Interviewer: What is the target?

Designer: It is a probable molybdenum cofactor guanylyltransferase from Opitutus terrae. A 69-residue minibinder is modelled against a site made mostly of helices, with a few adjoining loops. All structures and binding outcomes here are computed, not measured.

Interviewer: The target sequence is: MSANASALAGAVLAGGESRRMGRDKARLRLRGETLAQRQVRVLREAGAEPVVIVRRAEQRMSVRAVEQVCDEFVGAGPLAGVQAALKAAAAAGARWIAVLAVDMPAIEAAWFGDLRRACRKGKGAVVRHADGFEPLAAIYPINALATAERRLRRGERSMQRFVAALVRQRKMRVVALPEEERWRVANWNRPEDRDRERRKHA

The starting binder is: GRLERIRELERALERVARASARSEARHRRKAARSGGPTEEDEEEAEEEASGYMAQSYRLEKRLRQARRQ

The predicted pose of the binder on its target:
Amino acid sequence: MSANASALAGAVLAGGESRRMGRDKARLRLRGETLAQRQVRVLREAGAEPVVIVRRAEQRMSVRAVEQVCDEFVGAGPLAGVQAALKAAAAAGARWIAVLAVDMPAIEAAWFGDLRRACRKGKGAVVRHADGFEPLAAIYPINALATAERRLRRGERSMQRFVAALVRQRKMRVVALPEEERWRVANWNRPEDRDRERRKHA
Amino acid sequence: GRLERIRELERALERVARASARSEARHRRKAARSGGPTEEDEEEAEEEASGYMAQSYRLEKRLRQARRQ
């Protein structure tokens, strides 16, 4: 019987729709590590254990000493990844799962530190800003499992509506993100976004 | 031994499955008496379902580990 099970597990979401852009963003490099490696490091620094990578079955990924799990609801977008993350966290005995999308290179461990402080028994934490929630850099409680699976079985794929449902169920605490901090959730969706990020970190 | 641990885990999974089925049946009966579930009833049912799912996933992992050894 393991005595070191953590209350917080982590998952890097590496398998999303971004593959349709002709590139696997999880294998892009920043400062000598892949984005996937970076996100594993960030989650570990935030205290998450274990940390898994959630991927599509056809993806090829080599990240040393990190368990990989595949989506069970093929083609169902990022909610399928969150469901796989919740399942892995539950199997590990965790009470929460910190999820982090591969294409958010400005997120640091402090982000999850802030979110973790907002968590309560049976409640995760998600950031909200003017354009909505940030569901792919959030902490979910294990009691979100049934909601995620029910919505996936019904073909309801929206992450915004999933988070809204969890908020109505009192399973999520909402943390406001000041407008001046919006850079923390920037995605590498365009080449100019990557160039700006490189100049900040050079 | 190992076979005994495997059998214990299998029985535990069966117990969780039965508890989950009883919980589901209870919620169906409550909804039928009230003309349909309230929002609070649905929240309670999903909370219980998530708990049984988590227990099952935990036991399934332990069973896989026991079978590999």

How do they meet?

Designer: Through the binder's second helix. Its Glu43, Glu46 and Glu47 face a polar patch made of target Asn143, Thr147, Arg150 and Gln169. Binder Ser50 meets the target backbone, while Met53, Tyr57 and Lys61 lie along a more hydrophobic stretch that includes target Ala90, Ala91, Leu145 and Ala146.

Interviewer: Are the mutations p.Glu42Ile and p.Glu60Gln together likely to make the binder stickier?

Designer: Yes, it is predicted to be stickier, and this variant becomes the reference, the design that further mutations build on and are compared with. Neither position holds a steady target contact before or after, though binder Glu46 now packs against target Thr147. Removing two negative charges may ease repulsion within a glutamate-rich helix, but neither mutation can be credited alone.

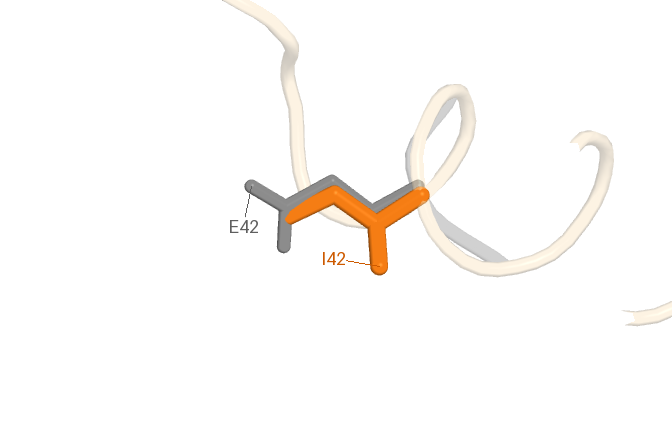
Binder p.Glu42Ile, with no target residue near enough to draw; close-ups show the old side chain in gray, the new in orange and target residues in blue. In every panel, a dashed line is a polar contact in that particular model; the text counts only contacts that most of the models share.

Interviewer: What is the net effect of p.Ser50Leu?

Designer: A large predicted loss in binding. Binder Ser50 rests against target Asn143 and hydrogen-bonds to the backbone of Asn143 and Ala146. With leucine, no reliable binding arrangement emerges. It is bulkier and has no hydroxyl, so it probably suits this close, polar contact poorly.

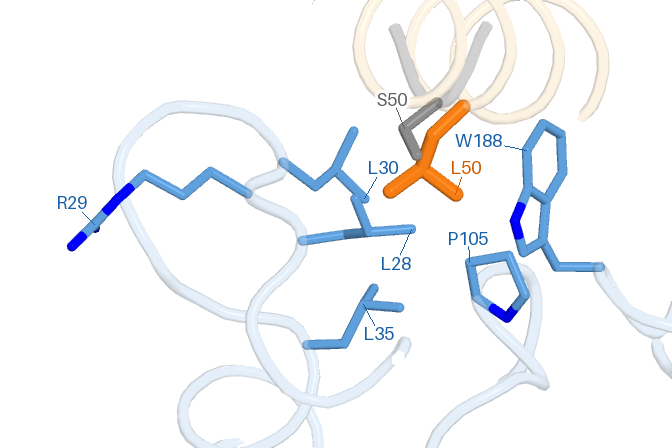
Binder p.Ser50Leu, with both binders overlaid near target Leu28, Leu30 and Trp188.

Interviewer: Compare a variant carrying both p.Ser50Leu and p.Arg58Ser with the reference. Which binds more tightly?

Designer: The reference, by a wide predicted margin. Its Ser50 bonds to the target backbone and its Arg58 touches target Gly93, whereas the variant cannot be placed with confidence. The leucine alone is already very damaging, so the effect of shortening Arg58 is unclear.

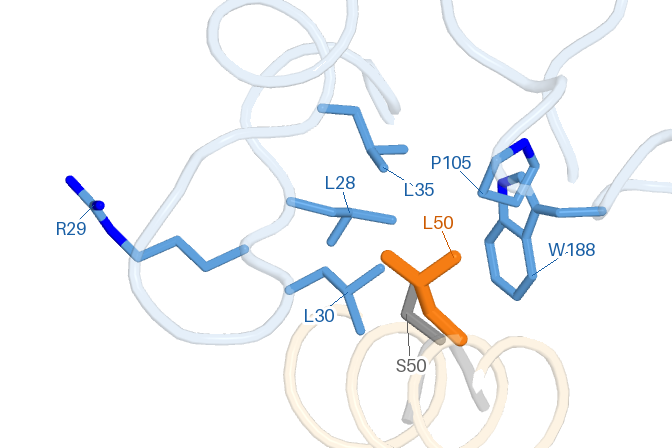
Binder p.Ser50Leu in the double variant, overlaid with the earlier binder near target Leu28, Leu30 and Trp188.

Interviewer: Is p.Tyr57Gln likely to make the binder stickier?

Designer: No, it is expected to be far less sticky. Binder Tyr57 lies against target Lys87, Ala90, Ala91 and Leu145 and hydrogen-bonds to Glu149. The glutamine variant has no dependable pose. Glutamine can still form hydrogen bonds, which suggests that the ring's broad packing surface is what it lacks.

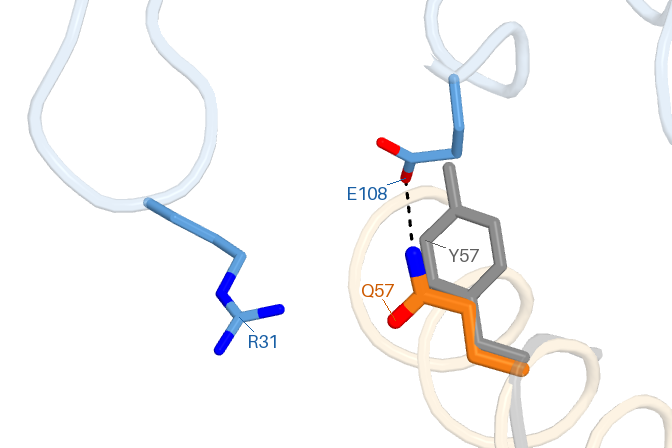
Binder p.Tyr57Gln in an overlay beside target Arg31 and Glu108.

Interviewer: What is the net effect of p.Tyr57Trp?

Designer: A net loss in modelled binding. The binder sits differently, with tryptophan against target Leu30, Pro105 and Trp188 instead of tyrosine's partners. Being aromatic is apparently not enough, and the larger double ring may not fit the original patch.

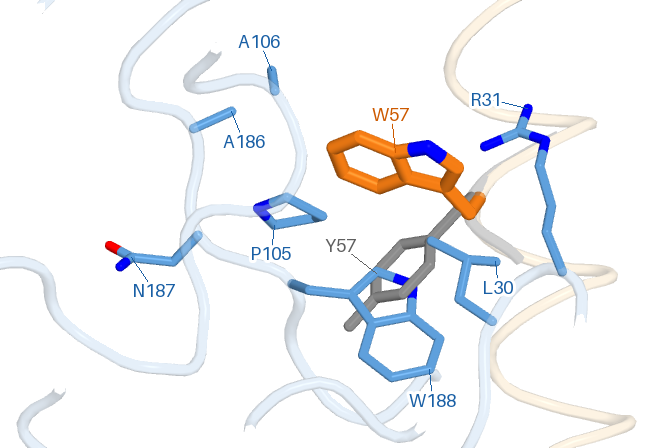
Binder p.Tyr57Trp, with the binders superimposed near target Leu30, Pro105 and Trp188.

Interviewer: Which binds more tightly, the p.Met53Val variant or the reference?

Designer: The reference is predicted to bind far more tightly. Binder Met53 reaches across target Leu145, Ala146 and Glu149, and with valine no convincing complex forms. Valine is also hydrophobic, but it is short, branched near the backbone and less comfortable in a helix, so it may cost both reach and helix stability.

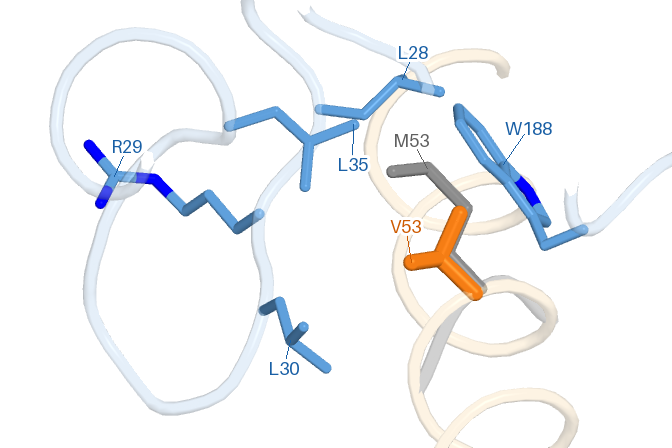
Binder p.Met53Val in an overlay with target Leu28, Leu35 and Trp188 nearby.

Interviewer: Would p.Glu46Asn make the binder stickier?

Designer: No, the prediction is less sticky. Binder Glu46 forms a salt bridge with target Arg150, hydrogen-bonds to Thr147 and Gln169, and packs against Ala146, Thr147 and Arg150. In the variant the binder shifts, and asparagine bonds to the backbone of target Asp24 and touches Leu28. A shorter, neutral side chain probably cannot sustain the original network.

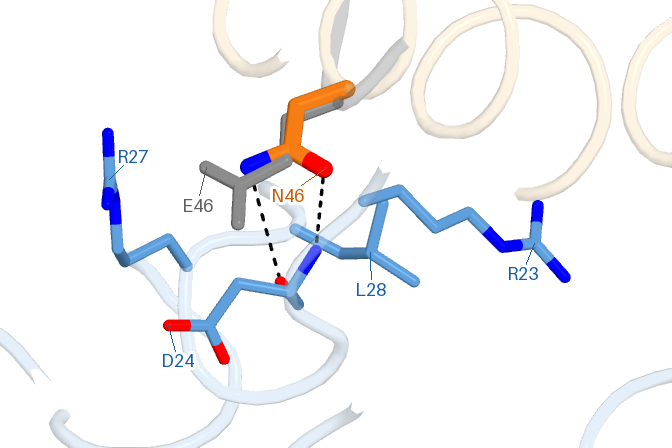
Binder p.Glu46Asn, with both binders overlaid near target Arg23, Asp24, Arg27 and Leu28.

Interviewer: What does p.Glu43Asp do to binding overall?

Designer: It gives a slight predicted gain and is carried into the reference. Both side chains rest against target Gln169, so the charge and the contact survive the shortening. The contacts do not explain the small advantage.

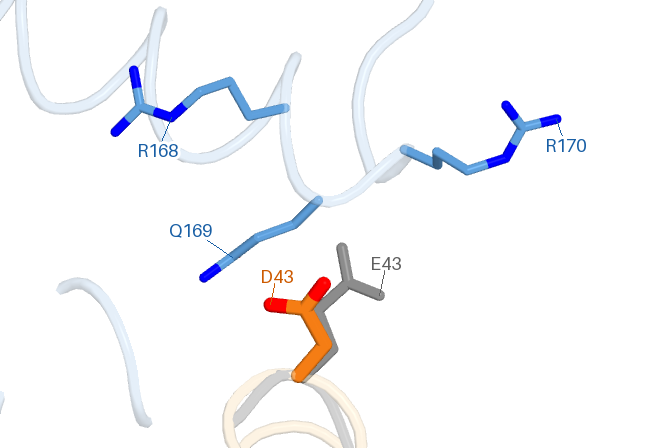
Binder p.Glu43Asp beside target Arg168, Gln169 and Arg170.

Interviewer: Compare p.Tyr57Glu with that reference. Which holds the target more tightly?

Designer: The reference does, by a large computed margin. The variant has no trustworthy placement. Glutamate gives up the ring that covers target Ala90, Ala91 and Leu145, and it would bring a negative charge near target Glu149, which may add repulsion.

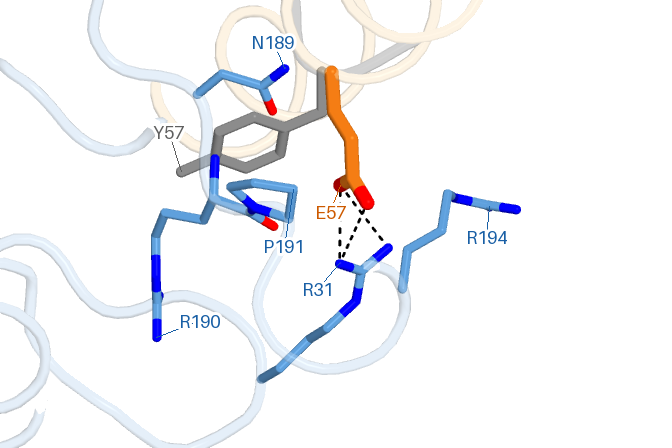
Binder p.Tyr57Glu in an overlay near target Arg31, Arg190 and Arg194.

Interviewer: Is p.Glu46Trp likely to make the binder stickier?

Designer: No, it is predicted to be much less sticky, with no well-defined pose. Tryptophan cannot replace the salt bridge to target Arg150, and its bulky ring seems a poor substitute for a carboxylate bonding to Thr147 and Gln169. As with asparagine, the lost charge may be central.

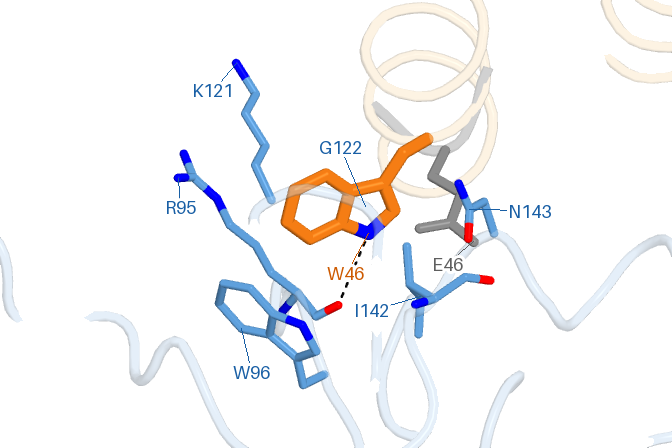
Binder p.Glu46Trp, with the binders superimposed near target Arg95, Trp96, Ile142 and Asn143.

Interviewer: What is the net effect of p.Ala49Gly?

Designer: A large loss in predicted binding. Binder Ala49 only grazes target Ala146, yet with glycine the binder's position becomes uncertain. So light a contact hardly explains that. Glycine makes the backbone more flexible and may loosen the helix right beside binder Ser50.

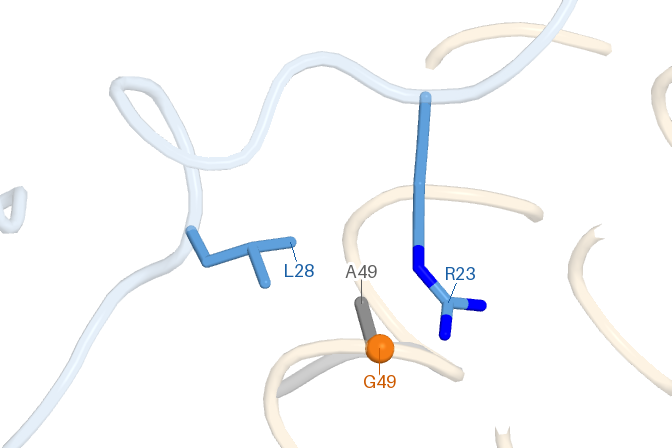
Binder p.Ala49Gly in an overlay beside target Arg23 and Leu28.

Interviewer: Between the p.Ser50Met variant and the reference, which binds more tightly?

Designer: The predictions strongly favor the reference, and the variant finds no reliable fit. Methionine is flexible, but it cannot reproduce serine's hydrogen bonds to the backbone of target Asn143 and Ala146, and it probably needs more room than is available.

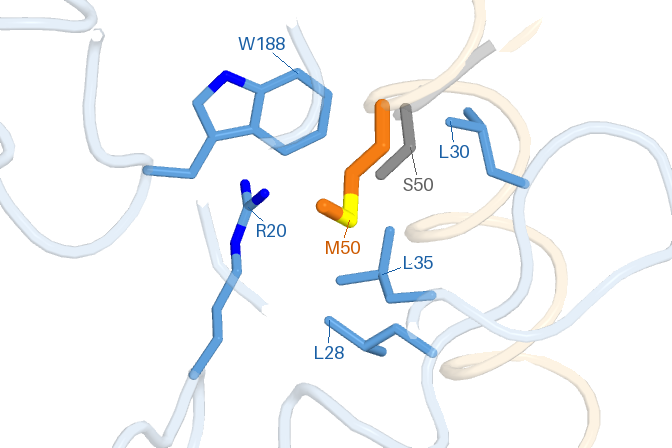
Binder p.Ser50Met, with both binders overlaid near target Arg20, Leu28 and Trp188.

Interviewer: Would p.Ser50Thr make the binder stickier?

Designer: No, it is expected to be far less sticky, and its pose is doubtful. Threonine keeps a hydroxyl that could in principle bond to the same target backbone, adding only a methyl group. That suggests the fit against target Asn143 is too close for even a small branch.

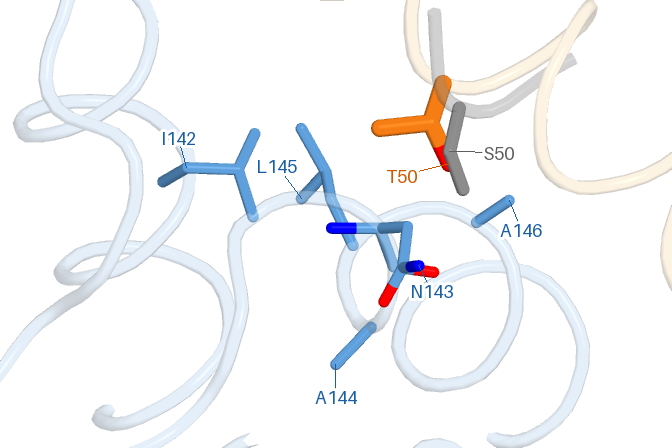
Binder p.Ser50Thr beside target Ile142, Asn143, Ala144, Leu145 and Ala146.

Interviewer: What is the net effect of p.Glu47Asp?

Designer: A net gain in predicted binding, so this variant becomes the reference. Binder Glu47 touches and hydrogen-bonds to target Asn143, whereas aspartate forms a salt bridge with target Lys171. The shorter side chain may position the same charge better among these loop residues.

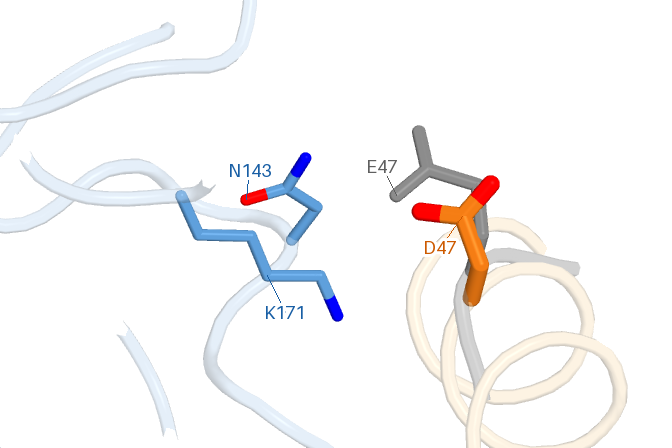
Binder p.Glu47Asp with target Asn143 and Lys171.

Interviewer: Compare p.Arg62Leu with the reference. Which binds more tightly?

Designer: The variant is predicted to, and it takes over as the reference. Neither arginine nor leucine keeps a steady target contact here. However, binder Arg58, one helical turn away, gains a hydrogen bond to the backbone of target Ala91 and packs against Ala92. The benefit looks indirect: removing a nearby positive charge may let Arg58 settle.

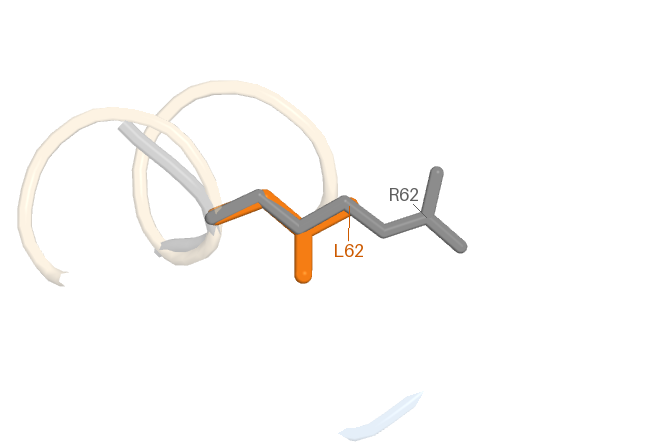
Binder p.Arg62Leu, with no target residue near enough to draw.

Interviewer: On this background, is p.Ser50Leu likely to make the binder stickier?

Designer: No, it is again predicted to be far less sticky, with no credible pose. Serine here bonds to the backbone of target Asn143, Leu145 and Ala146, which leucine's side chain cannot do. The changes elsewhere apparently do not compensate.

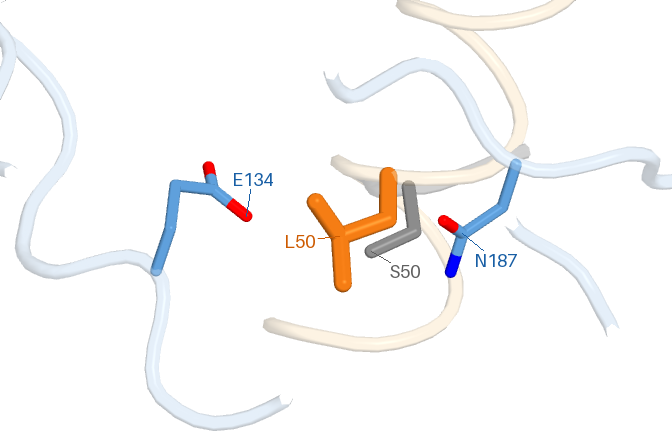
Binder p.Ser50Leu in an overlay near target Glu134 and Asn187.

Interviewer: Which design comes out best overall?

Designer: The one carrying p.Glu42Ile, p.Glu43Asp, p.Glu47Asp, p.Glu60Gln and p.Arg62Leu. Its predicted binding is far better than that of the starting binder, and its interface is modelled with moderate confidence.

Its sequence is: GRLERIRELERALERVARASARSEARHRRKAARSGGPTEEDIDEAEDEASGYMAQSYRLQKLLRQARRQ

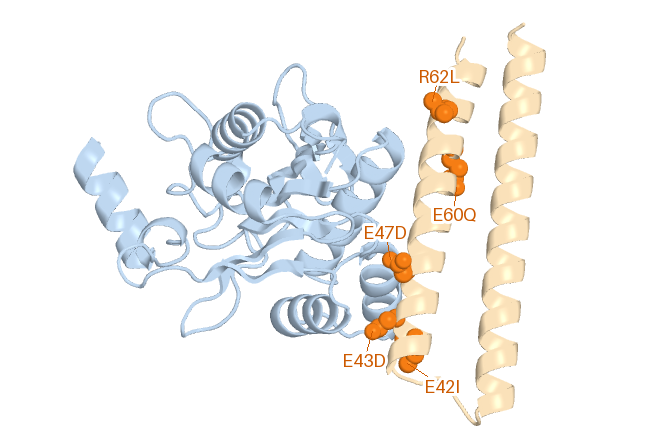
The final complex, with the target in pale blue, the binder in pale orange and side chains that differ from the start as orange spheres.

Interviewer: What does this target want from a binder?

Designer: The predictions favor a helix presenting Glu46, Ser50, Met53 and Tyr57. Position 46 suits an acid that reaches target Arg150, Thr147 and Gln169. Position 50 suits a very small hydroxyl side chain against the target backbone. Position 53 suits a long, flexible hydrophobic residue over target Leu145 and Ala146. Position 57 suits tyrosine, probably for its ring, since the final model keeps its packing but not its hydrogen bond to target Glu149.

Around that core, aspartate is favored at binder position 47, where it ends up hydrogen-bonding to target Asn143 rather than pairing with Lys171, and slightly favored at 43. At the edges, binder Glu39 pairs with target Arg168, while binder Arg58 and Lys61 meet target Ala91. Away from the interface, uncharged residues are favored at binder position 62 and, as a pair, at 42 and 60.

The predictions argue against anything bulkier than serine at 50, a neutral replacement at 46, glycine at 49, valine at 53, and either a non-aromatic polar side chain or a larger ring at 57.